Target: UPF0342 protein SSU05_1260 from Streptococcus suis.

Target sequence: MSTNIYDIANELERAIRNLPEYKAVEAVKVSVEGNSEAKEILESYISFQKEIQSKLQAGEIPTEADQKKMLDFNKKVQGNPLLTEYFSKQQQLGTYVADLERIIFKPLNELL

Starting nanobody, numbered sequentially along the chain: QVQLVESGGGLVQPGGSLRLSCAASGRIFLSYAINWVRQPPGKGLEWVSGIGFGGLFQTYADSVEGRFTIIRDNDKKMVYLQMTSLKTEDTAVYYCAKGKEMETLDGLDYEGQGTQVTVSS

The predicted pose of the binder on its target:
């Protein structure tokens, strides 16, 4: 056997890291981490979203205060050019990965 | 073949709440953006909400922002739409659809029959 499927998988992992889309997310992430306003907004946003997700998974309904806070965060994120770029680049990478996932799982899906 | 199956619709009074579920079958889920779209009676499709890769970035149509919350549970292959403060204008058949993007009807794959939400006194 001259080919090992795990060697191919490791090659794919390296290729993903070299994608322009991957490098774009890396670059924007560094820029966000170097900008105190963007970093603080992003960290608070993620923390709040985890809080809301935990509430919903526990069967709780978001309060009016939660809804206003969510709206306020969405406005802060949309009003920060660095964070909107970060979101955009993340989505572009996700789209590429979705194409790869479809290709990888096609043989298994055909057996269902 | 990923199939998306909607559930959780029903009849509710204005001001009420409902939670819609979108269950994914098959082996592909993690990388798709998942969108909710709706079709009001006698009207075309309109985009409602989307949730992207990893579940951290959510977007909403202006008409539902602040009232609806989308969440994603990749372990269970579920996406939920928690709806609160429902209005009669929210009456529609709701569909979940996978796609590469959010905030658009273009390129969305619909595989379920949708779930009916009726908001009525």
């Amino acid at each position: 056997m001259s080919t090992n499927i795990y060697d191919i998988a490791n090659e794919l992992e390296r290729a993903i890291r070299n994608l322009p889309e991957y490098k774009a997310v890396e670059a924007v992430k560094v820029s966000v981490e170097g900008n105190s306003e963007a970093k603080e907004i992003l960290e608070s946003y993620i923390s709040f979203q985890k809080e809301i997700q935990s509430k919903l998974q526990a069967g709780e309904i978001p309060t009016e205060a939660d809804q206003k806070k969510m709206l306020d965060f969405n406005k802060k994120v949309q009003g920060n050019p660095l964070l909107t770029e970060y979101f955009s680049k993340q989505q572009q990478l996700g789209t590429y990965v979705a194409d790869l996932e479809r290709i990888i799982f096609k043989p298994l899906n055909e057996l269902l | 073949q990923v199939q998306l199956v909607e559930s959780g619709g029903g009849l509710v009074q204005p001001g009420g709440s409902l939670r819609l579920s979108c269950a994914a079958s098959g082996r592909i889920f993690l990388s798709y953006a998942i969108n909710w779209v709706r079709q009001p009676p006698g009207k075309g499709l309109e985009w409602v909400s989307g949730i992207g890769f990893g579940g951290l970035f959510q977007t909403y149509a202006d008409s539902v922002e602040g009232r609806f919350t989308i969440i994603r549970d990749n372990d269970k292959k579920m996406v939920y739409l928690q709806m609160t403060s429902l209005k009669t204008e929210d009456t529609a058949v709701y569909y979940c659809a996978k796609g590469k993007e959010m905030e658009t009807l273009d390129g969305l794959d619909y595989e379920g029959q949708g779930t009916q939400v009726t908001v009525s006194s």

All structures and effects on binding described here come from calculation, not experiment.

## Variant 1

The binder edits are Leu30 to His in CDR1, Gln58 to Glu in CDR2 and Lys100 to Ser in CDR3. Leu30 grazes target Glu101, Gln58 hydrogen-bonds to target Gln49, and Lys100 touches target Thr95 and forms a salt bridge with Asp99.

The set is predicted to be neutral, so the starting design remains the reference, on which edits are made. Glu58 bonds to target Tyr45 and Gln49, His30 makes no lasting contact, and Ser100 trades the salt bridge for backbone hydrogen bonds. Gains and losses may cancel.

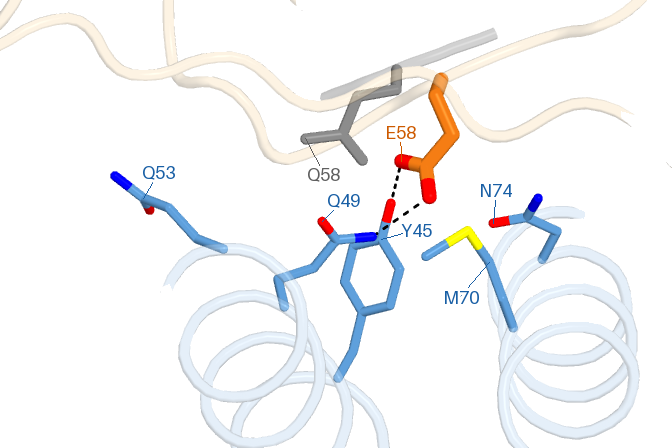
Gln58 to Glu near target Tyr45, Gln49 and Asn74, with the old side chain gray, the new one orange and target residues blue. These views use one predicted model apiece and draw its polar contacts as dashes; the discussion ignores those that don't recur across predictions.

## Variant 2

This variant combines Ser31 to Gly (CDR1), Phe57 to Tyr (CDR2) and Leu105 to Ala (CDR3). Ser31 contacts target Val97, Ala98 and Glu101, Phe57 rests against target Phe87, and Leu105 has no stable partner.

It ranks level with the reference and is set aside. The Gly31 backbone bonds to target Gln91 and Tyr57 adds target Val77, perhaps only compensating for the serine's lost contacts.

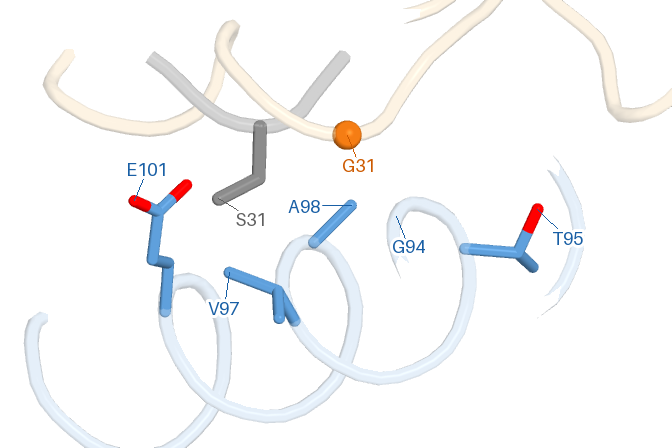
Ser31 to Gly beside target Val97, Ala98 and Glu101.

## Variant 3

Ile28 to Pro replaces a CDR1 side chain lying against target Glu101 and Phe105. The edit is predicted to be tolerated, without benefit, and is not kept. The modelled complex is too uncertain to interpret.

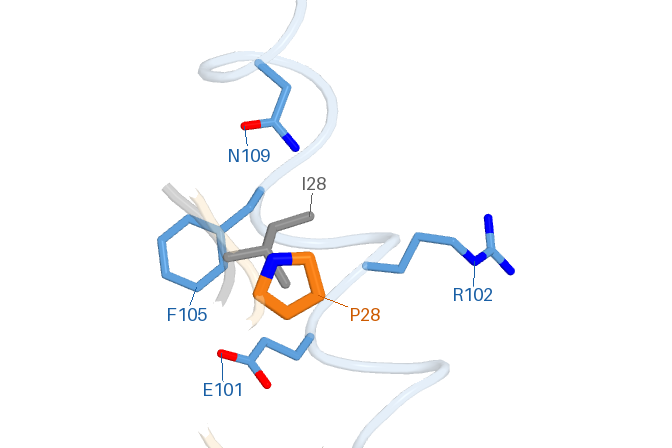
Ile28 to Pro near target Glu101, Arg102 and Phe105.

## Variant 4

Phe57 to Tyr, now alone, adds a hydroxyl to the ring touching target Phe87. The calculation shows no preference, and the reference stands. The binder cannot be placed reliably, so the tyrosine's contacts are unknown.

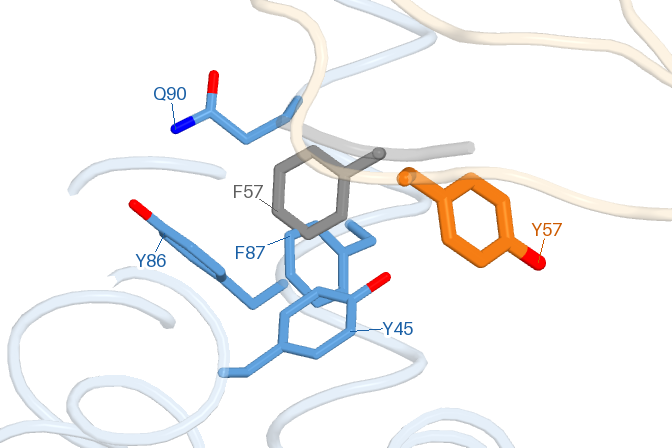
Phe57 to Tyr with target Tyr45, Tyr86 and Phe87.

## Variant 5

Binder Glu101 to Gly removes a CDR3 charge that has no consistent contact with the target. The predicted effect is neutral, and the edit is dropped. Glycine finds no partner either, which may explain the indifference.

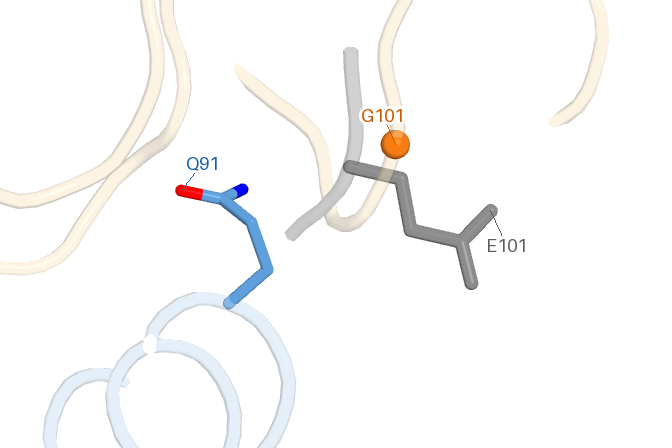
Binder Glu101 to Gly, shown with target Gln91.

## Variant 6

Ser31 to Tyr puts a large ring where serine touches target Val97 and Ala98 and bonds to Glu101. The variant ranks about the same, leaving the reference unchanged. Its placement is too doubtful to suggest a reason.

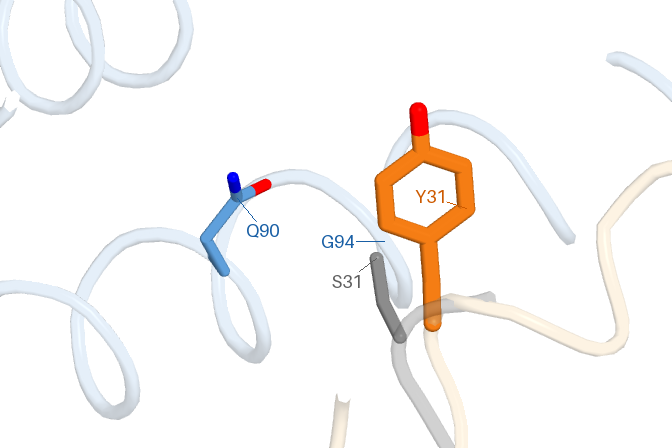
Ser31 to Tyr near target Gln90 and Gly94, with the old binder superimposed on the new pose.

## Variant 7

Ser31 to Gly and Phe57 to Tyr return, joined by binder Leu56 to Ile in CDR2. On the target, the serine contacts Val97, Ala98 and Glu101, the phenylalanine meets Phe87, and the leucine only brushes Tyr45 and Gln49.

The combination is predicted to be advantageous and becomes the reference. Ile56 nestles against target Tyr45, Ile46 and Phe87, with a backbone hydrogen bond to Tyr45, while Gly31 and Tyr57 repeat their contacts from variant 2. Isoleucine branches closer to the backbone and may fit this hydrophobic patch better, though this variant does not isolate it.

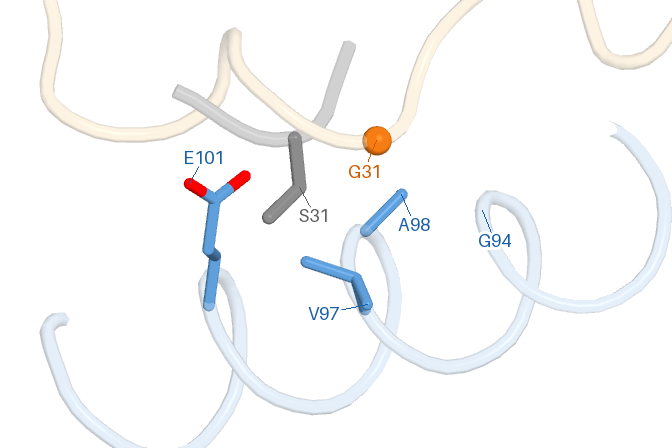
Ser31 to Gly facing target Gly94, Val97, Ala98 and Glu101.

## Variant 8

CDR1 receives Phe29 to Tyr, Leu30 to Tyr and Tyr32 to Phe. The backbones of Phe29 and Leu30 bond to target Glu101, Leu30 also touches target Val97, and Tyr32 lies on target Ala98.

The calculation disfavors the set, and it is discarded. Tyr29 loses its backbone bond and Tyr30 loses target Val97, while Phe32 retains target Ala98. The new tyrosines may seat the loop less well.

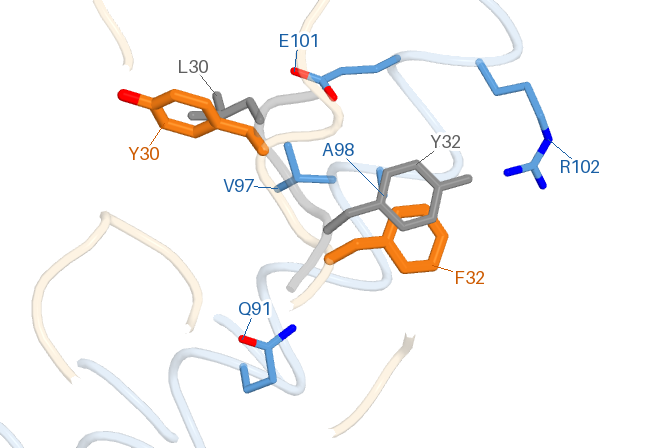
Tyr32 to Phe and Leu30 to Tyr near target Val97, Ala98 and Glu101.

## Variant 9

The edits are Ile28 to Phe, Ala33 to Ser and Ile56 to Leu. In the reference, Ile28 touches target Arg102, Ala33 skims target Gln91, and Ile56 sits against target Tyr45, Ile46 and Phe87.

This variant ranks lower and is not kept. No dependable structure emerges, so contacts cannot explain the drop.

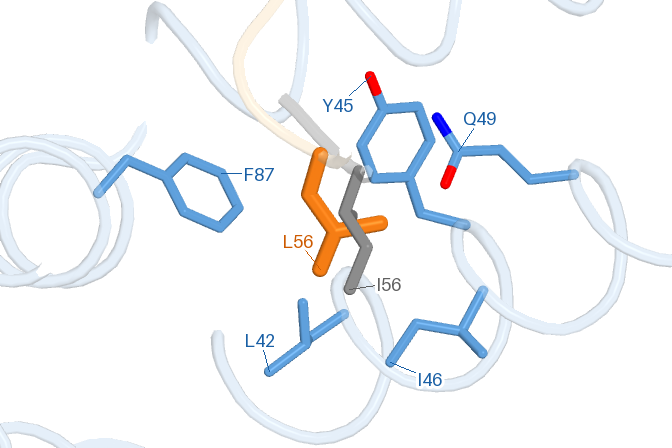
Ile56 to Leu among target Tyr45, Ile46 and Phe87.

## Variant 10

Ile28 to Pro is paired with Gly54 to Ser in CDR2. Ile28 leans on target Arg102, while Gly54 has no regular partner.

The pair is predicted to be strongly beneficial and gives the new reference. Pro28 contacts target Ala98, Glu101 and Arg102, while Ser54 still lacks a partner. Binder residues 29 and 30 release target Glu101, but Gly31 gains a backbone-to-backbone bond with target Thr95 and Tyr32 bonds to target Asp99. Proline may stiffen CDR1 in a matching shape. It is neutral alone in variant 3, however, so the gain may depend on Ser54 or the edits from variant 7.

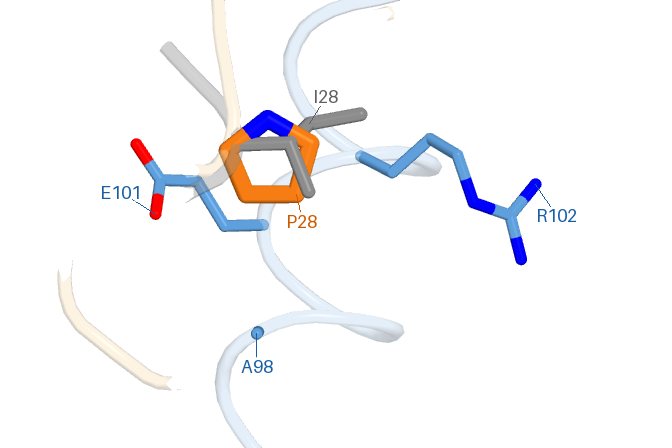
Ile28 to Pro beside target Ala98, Glu101 and Arg102.

## Variant 11

Gln58 to Thr shortens a side chain that hydrogen-bonds to target Gln49. The edit is favored by the calculation and joins the reference.

Thr58 preserves that bond and adds one from its backbone to target Tyr45. Nearby, Ile56 gains a backbone bond to target Gln49 and contact with Lys50. A compact, branched polar residue probably lets CDR2 settle closer to the helix.

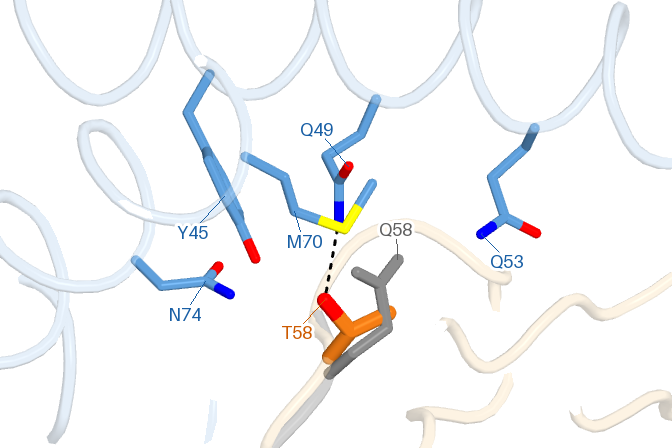
Gln58 to Thr with target Tyr45, Gln49 and Met70.

## Variant 12

This variant carries Ile56 to Val, Thr58 to His and Lys100 to Leu. Ile56 contacts target Tyr45, Ile46, Gln49, Lys50 and Phe87; Thr58 bonds to target Tyr45 and Gln49; Lys100 engages target Thr95.

It ranks far lower, and the reference stays. Val56 reaches only target Tyr45 and Phe87, His58 keeps the threonine's bonds, and Leu100 exchanges target Thr95 for Gln91. Valine may underfill the patch, though any of the edits could contribute.

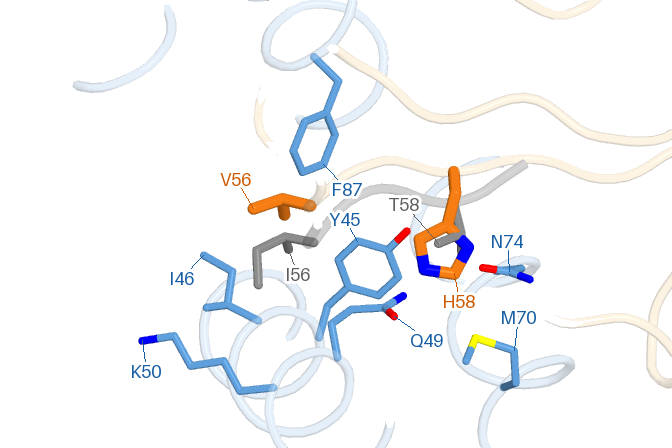
Ile56 to Val and Thr58 to His near target Tyr45, Gln49, Met70 and Phe87.

## Variant 13

Gly31 to Ser, Ala33 to Asp and Tyr57 to Phe come together. Gly31 bonds to target Gln91 and Thr95, and Ala33 touches that same glutamine. Tyr57 lies among target Tyr45, Val77 and Phe87 and bonds to Gln78.

The edits are predicted to be highly deleterious and are dropped. Ser31 shifts to target Ala98 and Glu101, Asp33 hardly reaches target Gln91, and Phe57, lacking the hydroxyl, loses target Gln78 and moves toward Tyr86 and Gln90. Disturbing both loops at once plausibly explains the large effect.

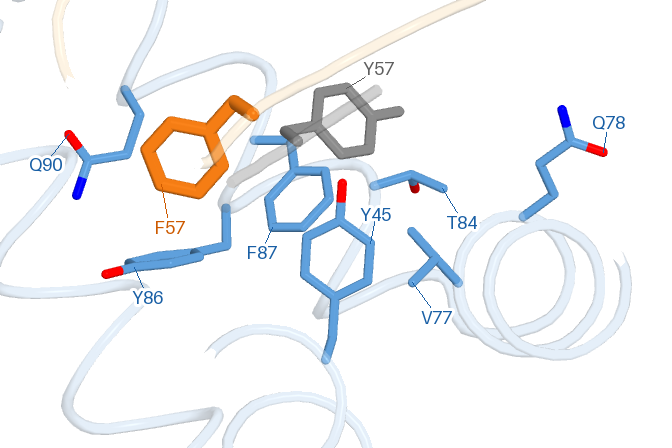
Tyr57 to Phe amid target Val77, Gln78, Tyr86 and Phe87.

## Variant 14

Tyr57 to Leu removes the ring and hydroxyl that engage target Tyr45, Val77, Gln78 and Phe87. The calculation strongly disfavors this single edit, so tyrosine stays.

Leu57 retains only target Phe87, and Gly31 loses its bond to target Thr95. Hydrophobicity alone appears insufficient, since leucine offers neither tyrosine's reach nor its polar tip.

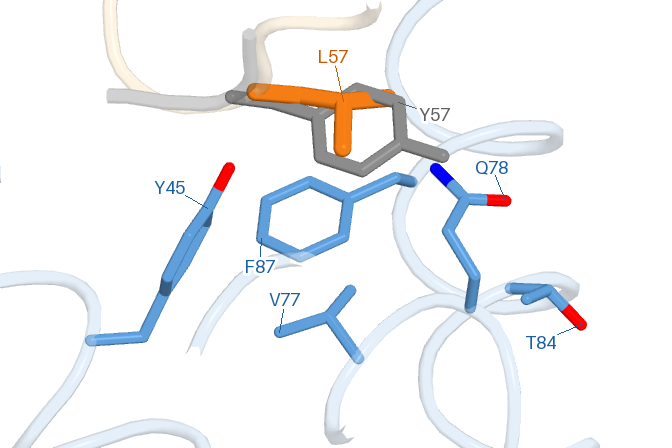
Tyr57 to Leu with target Tyr45, Val77, Gln78 and Phe87.

## Variant 15

Gly31 to Glu and Ile56 to Tyr enlarge two residues, the first bonded to target Gln91 and Thr95, the second seated in the patch around target Tyr45 and Phe87.

The pair is predicted to be very damaging and is not retained. Glu31 loses target Thr95 and approaches target Glu101, where like charges probably repel. Tyr56 keeps its backbone bonds, but its side chain no longer rests on target Tyr45 or Phe87, suggesting it is too bulky.

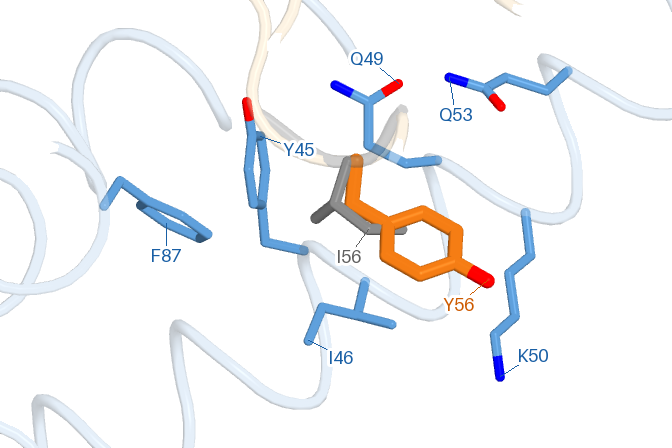
Ile56 to Tyr near target Tyr45, Ile46, Lys50 and Phe87.

## Variant 16

The edits are Tyr32 to Asn and Ile56 to Met. Tyr32 covers target Thr95 and Ala98 and bonds to Asp99, while Ile56 spans target Tyr45, Ile46, Gln49, Lys50 and Phe87.

The variant ranks much lower, leaving the reference in place. Asn32 makes only glancing contacts, and Met56 loses target Tyr45 and Phe87. Asparagine is likely too short, and flexible methionine may fit less snugly, but their effects cannot be separated.

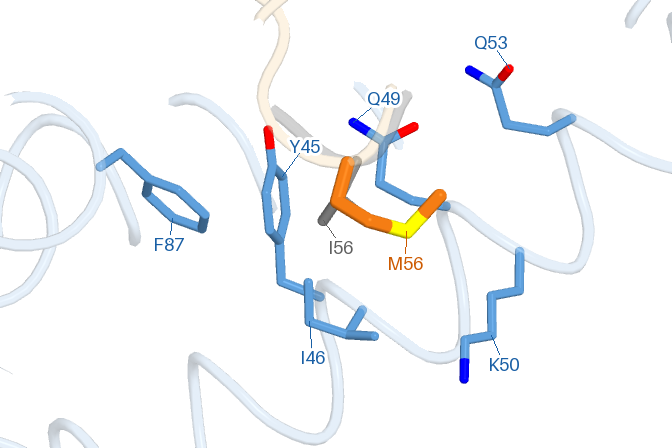
Ile56 to Met beside target Tyr45, Gln49, Lys50 and Phe87.

## Variant 17

Tyr32 to Asp and Ile56 to Leu alter the same positions, with the tyrosine facing target Thr95, Ala98 and Asp99 and the isoleucine in the patch around target Tyr45.

These edits are predicted to be deleterious, and neither is kept. Asp32 forms a salt bridge with target Arg102, which apparently cannot offset the lost tyrosine contacts together with binder Leu56's loss of target Tyr45 and Phe87.

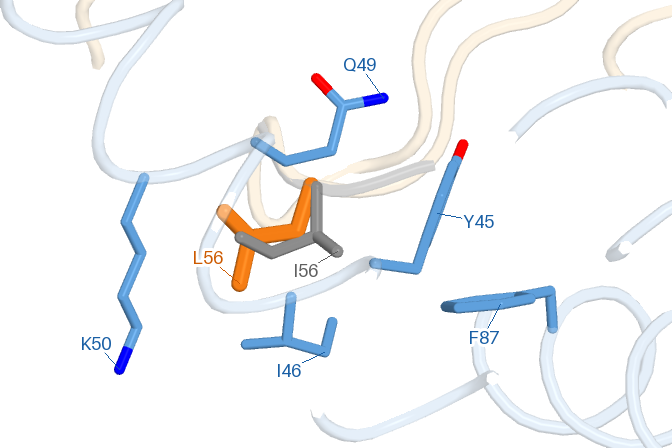
Ile56 to Leu near target Tyr45, Ile46 and Phe87.

## Variant 18

Ile56 to Leu alone moves a branch point in the side chain touching target Tyr45, Ile46, Gln49, Lys50 and Phe87. It ranks slightly lower, so isoleucine remains.

The leucine holds target Ile46, Gln49 and Lys50 but loses Tyr45 and Phe87, suggesting a modest preference for isoleucine's shape. The small penalty implies that Tyr32 to Asp contributes to the drop in variant 17.

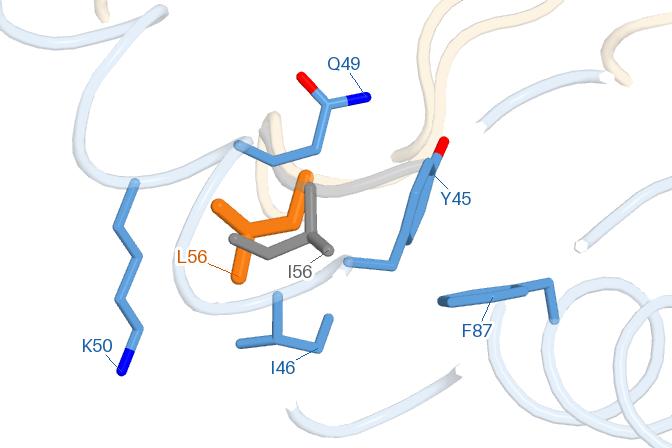
Ile56 to Leu with target Tyr45, Ile46, Gln49, Lys50 and Phe87.

## Final design

Variant 11 is the best overall and ranks far higher than the start, with a confidently predicted interface. It carries Ile28 to Pro, Ser31 to Gly, Gly54 to Ser, Leu56 to Ile, Phe57 to Tyr and Gln58 to Thr.

Final sequence: QVQLVESGGGLVQPGGSLRLSCAASGRPFLGYAINWVRQPPGKGLEWVSGIGFSGIYTTYADSVEGRFTIIRDNDKKMVYLQMTSLKTEDTAVYYCAKGKEMETLDGLDYEGQGTQVTVSS

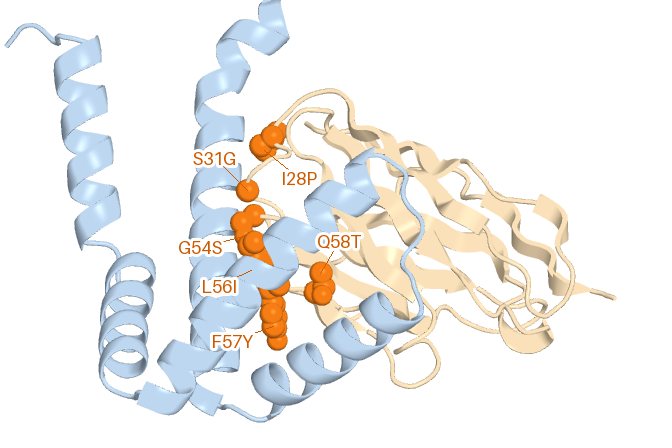
The final complex, with the target pale blue, the binder pale orange and side chains that differ from the start as orange spheres.

## What the predictions favor

In CDR2, the predictions favor Ile56 against target Tyr45, Ile46 and Phe87, aromatic Tyr57 reaching target Val77 and Gln78, and small, polar Thr58 bonding to target Tyr45 and Gln49. Single edits support each, although tyrosine brings no gain over phenylalanine in the starting design.

In CDR1, they favor rigid Pro28 against target Ala98, Glu101 and Arg102, Gly31 with its backbone close to target Gln91 and Thr95, and Tyr32 bonding to target Asp99. This support comes from combined edits and is less certain, as is any role for binder Ser54.

The clearest thing to avoid is leucine at binder position 57. Once both loops are seated, the predictions also disfavor combinations that shrink, enlarge or reshape Ile56, shorten Tyr32, or give Gly31 a side chain, including an acidic one near target Glu101.